# Editing a minibinder against a plasmid stabilization system protein

The target is a plasmid stabilization system protein from the Patescibacteria group.

Target sequence: MNVYLSKNFDKFFKKLTKNNPSLKEKIKEKITLFQENPHHPSLKLHKLKGKMVEDWSFSVEGNLRIVLTYVDDGVLLVDIGSHDEVYK

Starting binder: MSIADQLDADIDTEDLYDAVERSFAERFPDASDDFYFRIVPDPATGRLRFLAIPTGGRPGRGVLFDVESRTVVEAFADAAERAAIMERLQ

Every structure and every change in binding described here is predicted by computation, not measured.

## Round 1: A9L/Y17F/R38K/M86L

The combination A9L/Y17F/R38K/M86L enhances predicted binding over the starting design and becomes the baseline.

In the binder's second helix, Y17F gives up a hydrogen bond to target D10, and the ring now rests against both K7 and D10. On the first strand, R38K lets go of target N2 and V3 but keeps Y4. Binder position 9 has no lasting target contact, and 86 only grazes the surface. Losing hydrogen bonds evidently need not hurt, though no single edit can take the credit.

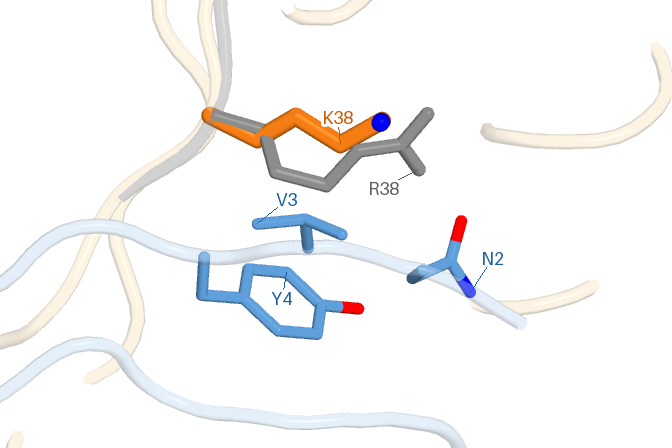
R38K beside target N2, V3 and Y4, with the old side chain in gray, the new one in orange and target residues in blue. Each close-up shows one of several predicted models, with close polar atoms joined by dashes; the text counts only contacts that most of the models share.

## Round 2: D33T/V40A

The D33T/V40A variant's predicted affinity increases, so both edits carry forward.

Binder loop residue D33 only brushes target K7, and T33 makes no lasting contact. Strand position 40 does not engage the target before or after, while binder T13 stops packing against target D10. These contacts do not explain the gain.

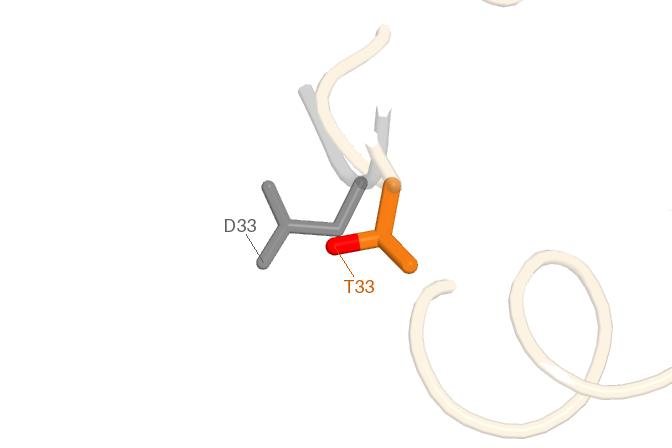
D33T, with no target residue near enough to draw.

## Round 3: F17L/F37Y

Set against the baseline, F17L/F37Y is predicted to bind worse and is dropped.

Binder L17 still touches target K7 but no longer reaches D10. In the first strand, Y37 preserves the backbone hydrogen bond to target L5, yet also loses its packing on D10. Binder I11's backbone bond to target K14 disappears too. Thinner coverage of the target helix bearing D10 and K14 is a plausible cause.

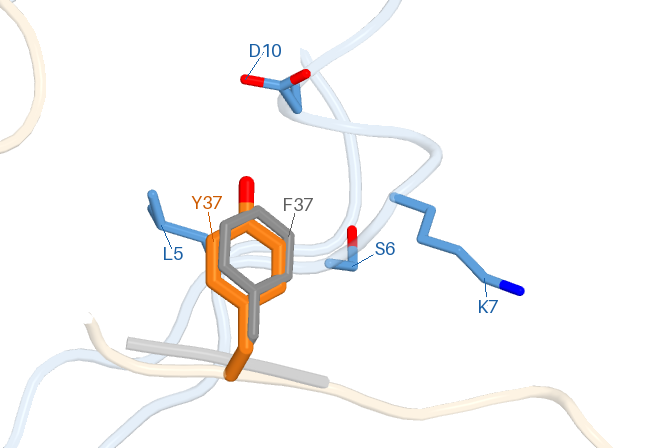
F37Y with target L5, S6, K7 and D10.

## Round 4: I53Y/R82L

In silico, I53Y/R82L should lower affinity sharply, so the baseline stands.

On the binder's second strand, Y53 keeps isoleucine's contact with target Y4 and adds a hydrogen bond to it. In the third helix, however, R82L removes the salt bridges to target D72 and D73. Leucine has no charge to offer this acidic loop, a loss that probably outweighs the new bond.

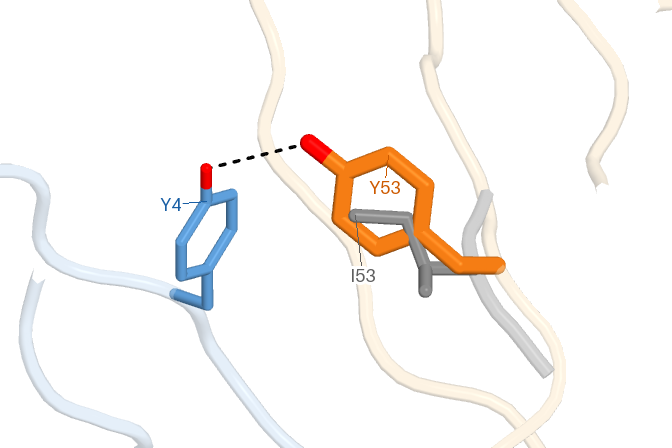
I53Y next to target Y4.

## Round 5: I53V/L86E

Between the baseline and the I53V/L86E variant, the better predicted binder is the baseline, which stays.

The shorter V53 loses contact with target Y4. Binder E86 hydrogen-bonds to that tyrosine but brings a negative charge close to target D73, and binder R82 loses its bridge to D72. New contacts elsewhere, including an R82 bond to target Y4, apparently cannot offset the lost packing and poorer charge match.

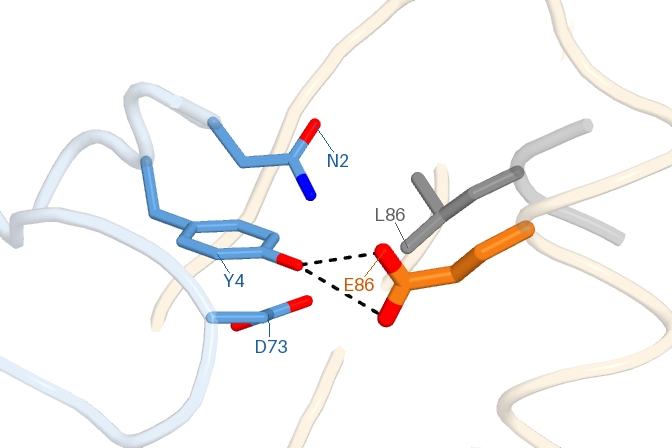
L86E among target N2, Y4 and D73.

## Round 6: I11V/S23A/P54I

The sequence containing I11V/S23A/P54I is expected to bind about as tightly as the baseline, and is not adopted.

Binder loop position 11 hydrogen-bonds to target K14 through its backbone, which valine does as well. Positions 23 and 54 have no persistent target contact in either form. A largely unchanged interface fits the neutral result.

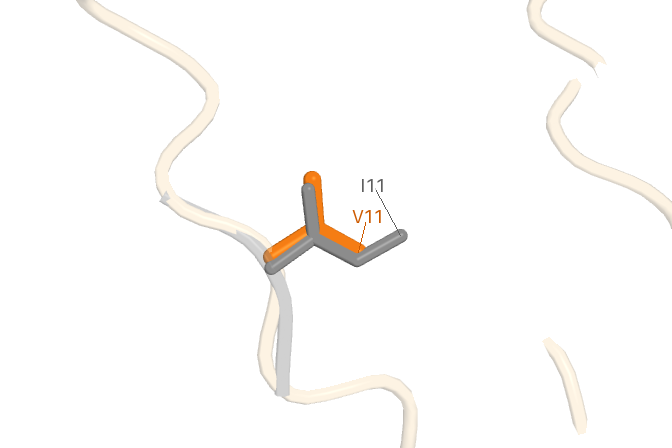
I11V, with no target residue within drawing range.

## Round 7: I11R/L51Q

Here the edits are I11R/L51Q, and modelled binding is greatly diminished. Neither is kept.

R11 loses the backbone bond to target K14, perhaps because a positive side chain near lysine disturbs the loop. Strand position 51 only skims target Y4 either way, though a polar glutamine could unsettle the binder's own packing. Binder R82 also parts from target D72.

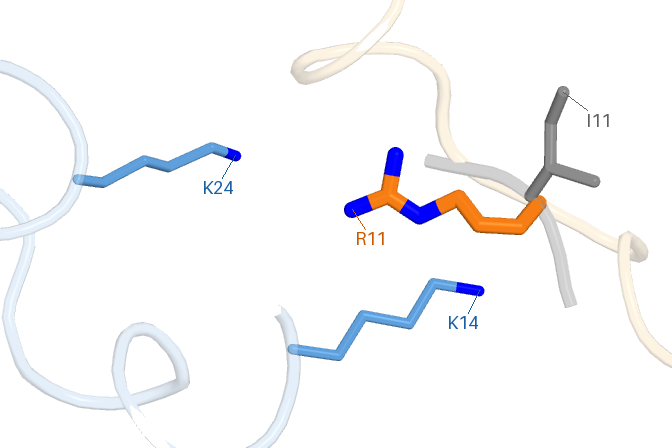
I11R with target K14 and K24.

## Round 8: F65L/R82K/E87R

With F65L/R82K/E87R, computed affinity rises, and this variant becomes the baseline.

Binder K82 bridges target D72 and D73 just as arginine does, so either positive side chain can serve the acidic loop. Binder positions 65, in the third strand, and 87, in the third helix, form no stable target contacts. The source of the improvement is not visible in the contacts.

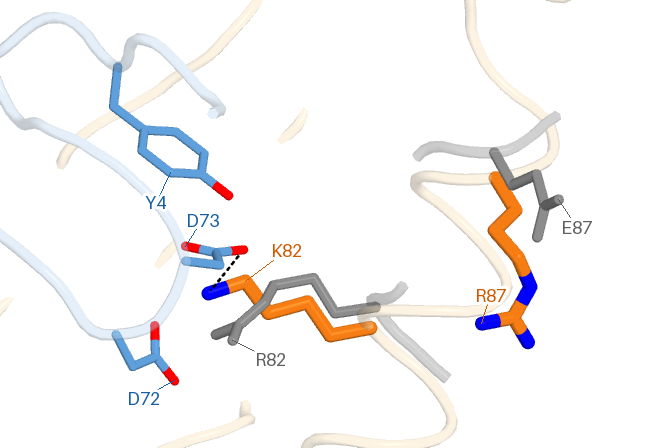
R82K and E87R, shown with target Y4, D72 and D73.

## Round 9: F17Y/K82Y/L89A

Compared with the baseline, F17Y/K82Y/L89A comes out worse in predicted binding and is set aside.

Y17 trades packing on target D10 for the original hydrogen bond, and binder position 89 stays out of the interface. The likeliest liability is Y82, whose neutral ring abandons target D72 and D73, much as leucine does in round 4.

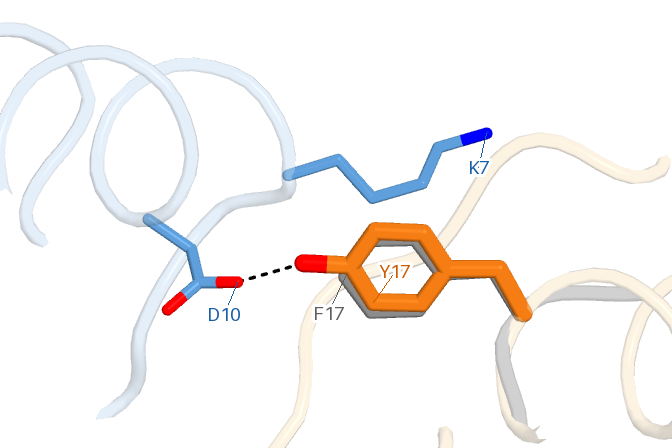
F17Y beside target K7 and D10.

## Round 10: L7I/D8P/F17V/F35A

By the calculations, L7I/D8P/F17V/F35A should cost a great deal of affinity. The baseline holds.

In the binder's first helix, I7 contacts target I31 instead of F13 and K28. P8 erases the salt bridges to target K24 and K28, and proline tends to disrupt helices. Binder L9 and D10 pick up some of these partners. Meanwhile, the smaller V17 loses target D10 and A35 hardly reaches target K7, so the damage is probably spread across both patches.

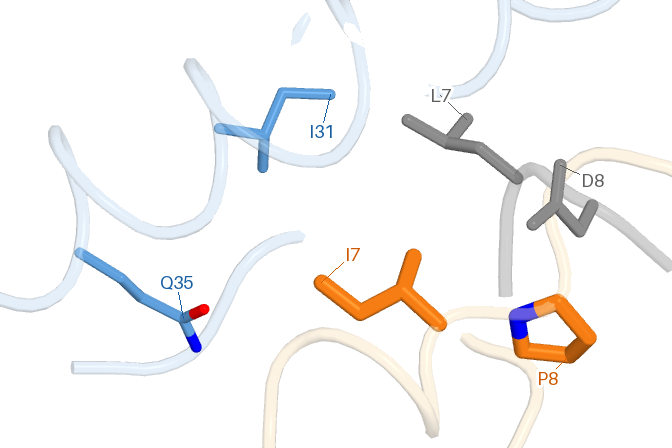
L7I and D8P near target I31 and Q35, with the old binder overlaid on the new pose.

## Round 11: I3V/F17E/E21D/F35Q

Of the baseline and I3V/F17E/E21D/F35Q, the baseline is by far the better predicted binder and remains in place.

Binder V3 keeps its contacts and adds target Q35, while the glutamine at binder position 35 still lies against target K7. But D21, one carbon shorter than glutamate, loses its salt bridge to that lysine. E17 stops packing on target D10, an unpromising neighbor for another acid, and binder T13 loses its bond to K14. The second helix's grip seems to suffer most.

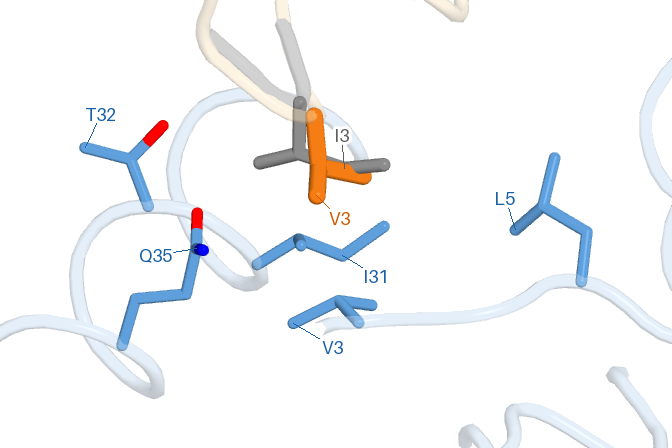
I3V among target V3, L5, I31, T32 and Q35.

## Round 12: L7K/D34N/K82N

The sequence carrying L7K/D34N/K82N is modelled to bind much more loosely and is discarded.

L7K replaces a leucine nestled against target F13 and K28 with a positive charge, likely a poor fit for that surface. The neutral asparagines lose the salt bridges from binder position 34 to target K7 and from 82 to target D72 and D73. The binder shifts, and its I3 and A4 lose their packing as well.

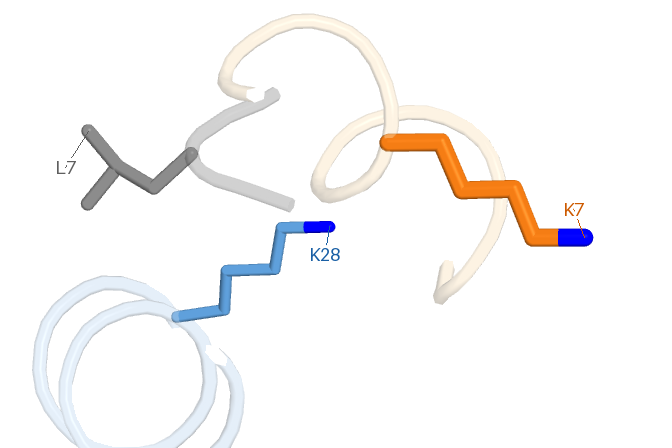
L7K by target K28, with the old binder superimposed on the new pose.

## Round 13: I3H/A4W/L7M/D8W

This round examines I3H/A4W/L7M/D8W, which weakens predicted binding and is not retained.

All four edits lie in the first helix. H3, W4 and M7 lose their hold on the target's V3, F13, K28 and I31 patch, while W8 swaps salt bridges for packing on target L5 and I31. The binder repositions, with its Q6 and L9 filling in, possibly because the bulkier helix face no longer fits.

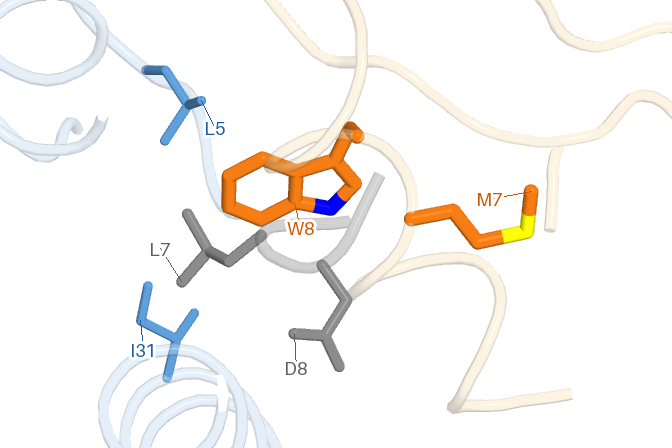
D8W and L7M with target L5 and I31, the old binder laid over the new pose.

## Round 14: I3V/F17Y/K38R

The I3V/F17Y/K38R variant's predicted affinity decreases, leaving the baseline unchanged.

Binder V3 again adds target Q35, and Y17 and R38 regain their hydrogen bonds to target D10 and N2, though Y17 gives up packing on D10. Extra bonds do not guarantee a gain, since polar groups must shed water to form them. The result agrees with round 1, but I3V could also contribute.

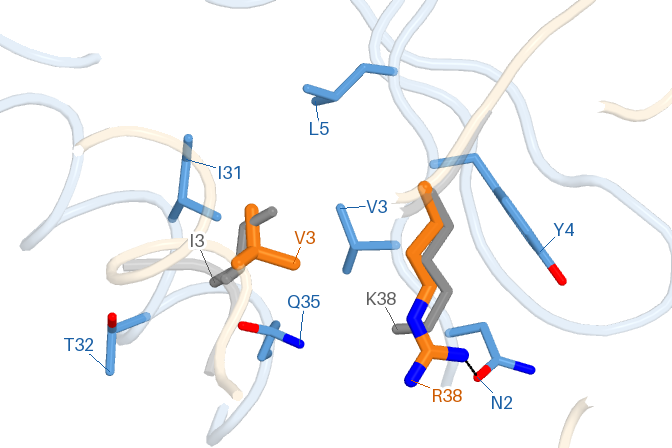
I3V and K38R with target residues including N2, V3, Y4, I31 and Q35.

## Round 15: A4G/L7F/E21K/F37Y

Relative to the baseline, A4G/L7F/E21K/F37Y is computed to bind worse and goes no further.

Binder G4 and F7 lose their target contacts, and D8 loses its bridge to target K24. E21K turns an attraction to target K7 into a meeting of positive charges. Y37 keeps the backbone bond to target L5 and trades packing on S6 and D10 for a hydrogen bond to D10, which apparently does not compensate.

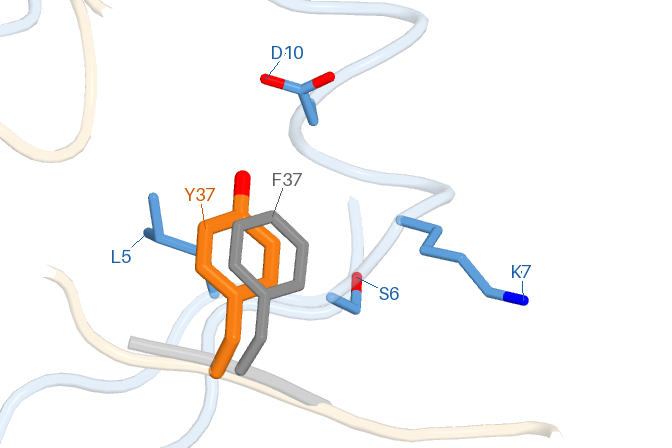
F37Y alongside target L5, S6, K7 and D10.

## Round 16: Q6H/F35K/K38Y

In the model, Q6H/F35K/K38Y should reduce affinity steeply, so it is left behind.

Binder H6 settles against target L5, and Y38 maintains contact with target Y4. The main suspect is F35K, which replaces a ring lying against target K7 with a like charge. Nearby, binder E21 loses its bridge to K7 and F17 its packing on target D10. Binder D8's bridge to target K24 also breaks.

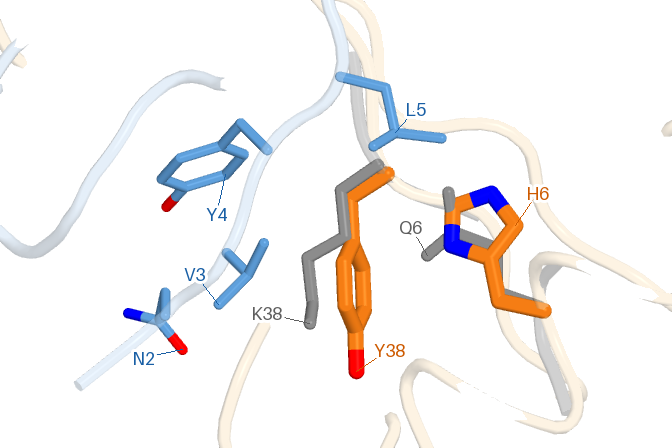
K38Y and Q6H with target N2, V3, Y4 and L5.

## Round 17: A4M/Y36L

Given the baseline and A4M/Y36L, the predictions favor the baseline, and both edits are dropped.

M4 still touches target K28, and strand residue L36 still touches target Y4 and L76. The losses lie elsewhere, in the salt bridges from binder D8 to target K24 and binder D34 to target K7. Changing side-chain shape may nudge neighboring charges out of alignment.

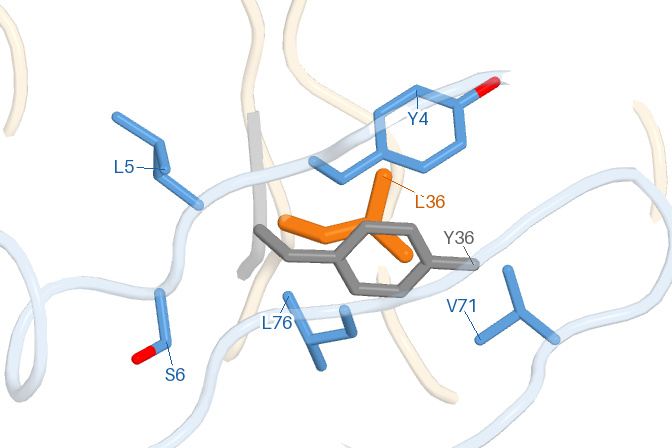
Y36L among target Y4, L5, S6, V71 and L76.

## Round 18: I3M/L7I/K82R

The sequence with I3M/L7I/K82R is predicted to bind more loosely, and the baseline is kept.

In the first helix, M3 and I7 retain the old partners and add target Q35 and L5, respectively. R82 preserves the bridges to target D72 and D73. Nothing in these contacts accounts for the decline.

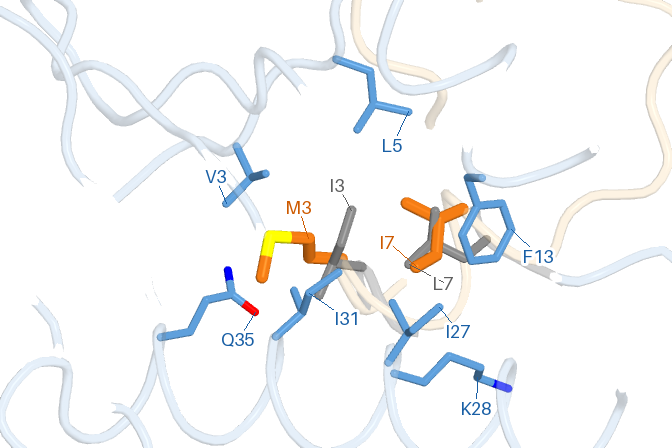
L7I and I3M with target residues including L5, F13, K28, I31 and Q35.

## What this target wants from a binder

The best design is the round 8 variant, predicted to bind far better than the start. It carries A9L/Y17F/D33T/R38K/V40A/F65L/R82K/M86L/E87R, and its interface is modelled with confidence.

Final binder: MSIADQLDLDIDTEDLFDAVERSFAERFPDASTDFYFKIAPDPATGRLRFLAIPTGGRPGRGVLLDVESRTVVEAFADAAEKAAILRRLQ

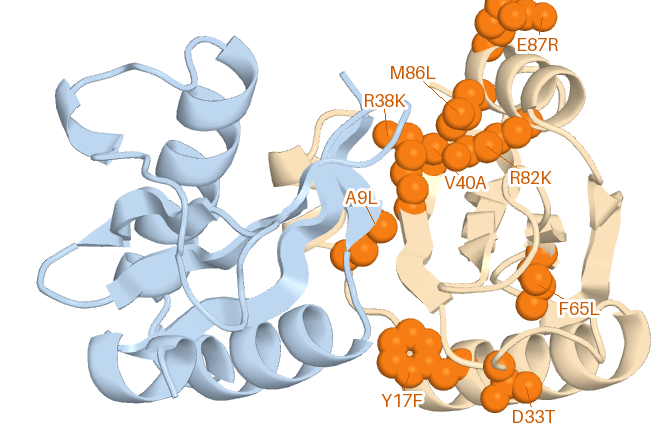
The final complex, with the target in pale blue, the binder in pale orange and side chains that differ from the start as orange spheres.

The predictions favor a first helix with modest aliphatic side chains: binder I3, A4 and L7 cover target V3, F13, K28 and I31, while acidic D8 pairs with target K24 and K28.

Around target K7 and D10, they favor phenylalanines at binder positions 17, 35 and 37, with the acids E21 and D34 reaching the lysine. Binder T13 adds hydrogen bonds to target D10 and K14.

Along the target's strand, binder F37 makes a backbone bond to L5, while Y36, K38 and I53 supply enough nonpolar surface to pack around target Y4. The target's D72/D73 loop calls for a positive side chain at binder position 82.

Because the edits come in groups, these preferences are inferences, and some gains have no visible explanation at the interface. Still, the predictions argue against proline, bulky rings or an added lysine on the first helix's contact face, against smaller residues in place of the interface aromatics, and against a neutral residue at 82. They also disfavor positive charges beside target K7 or K14, acids beside target D73, and trading established packing for an extra hydrogen bond.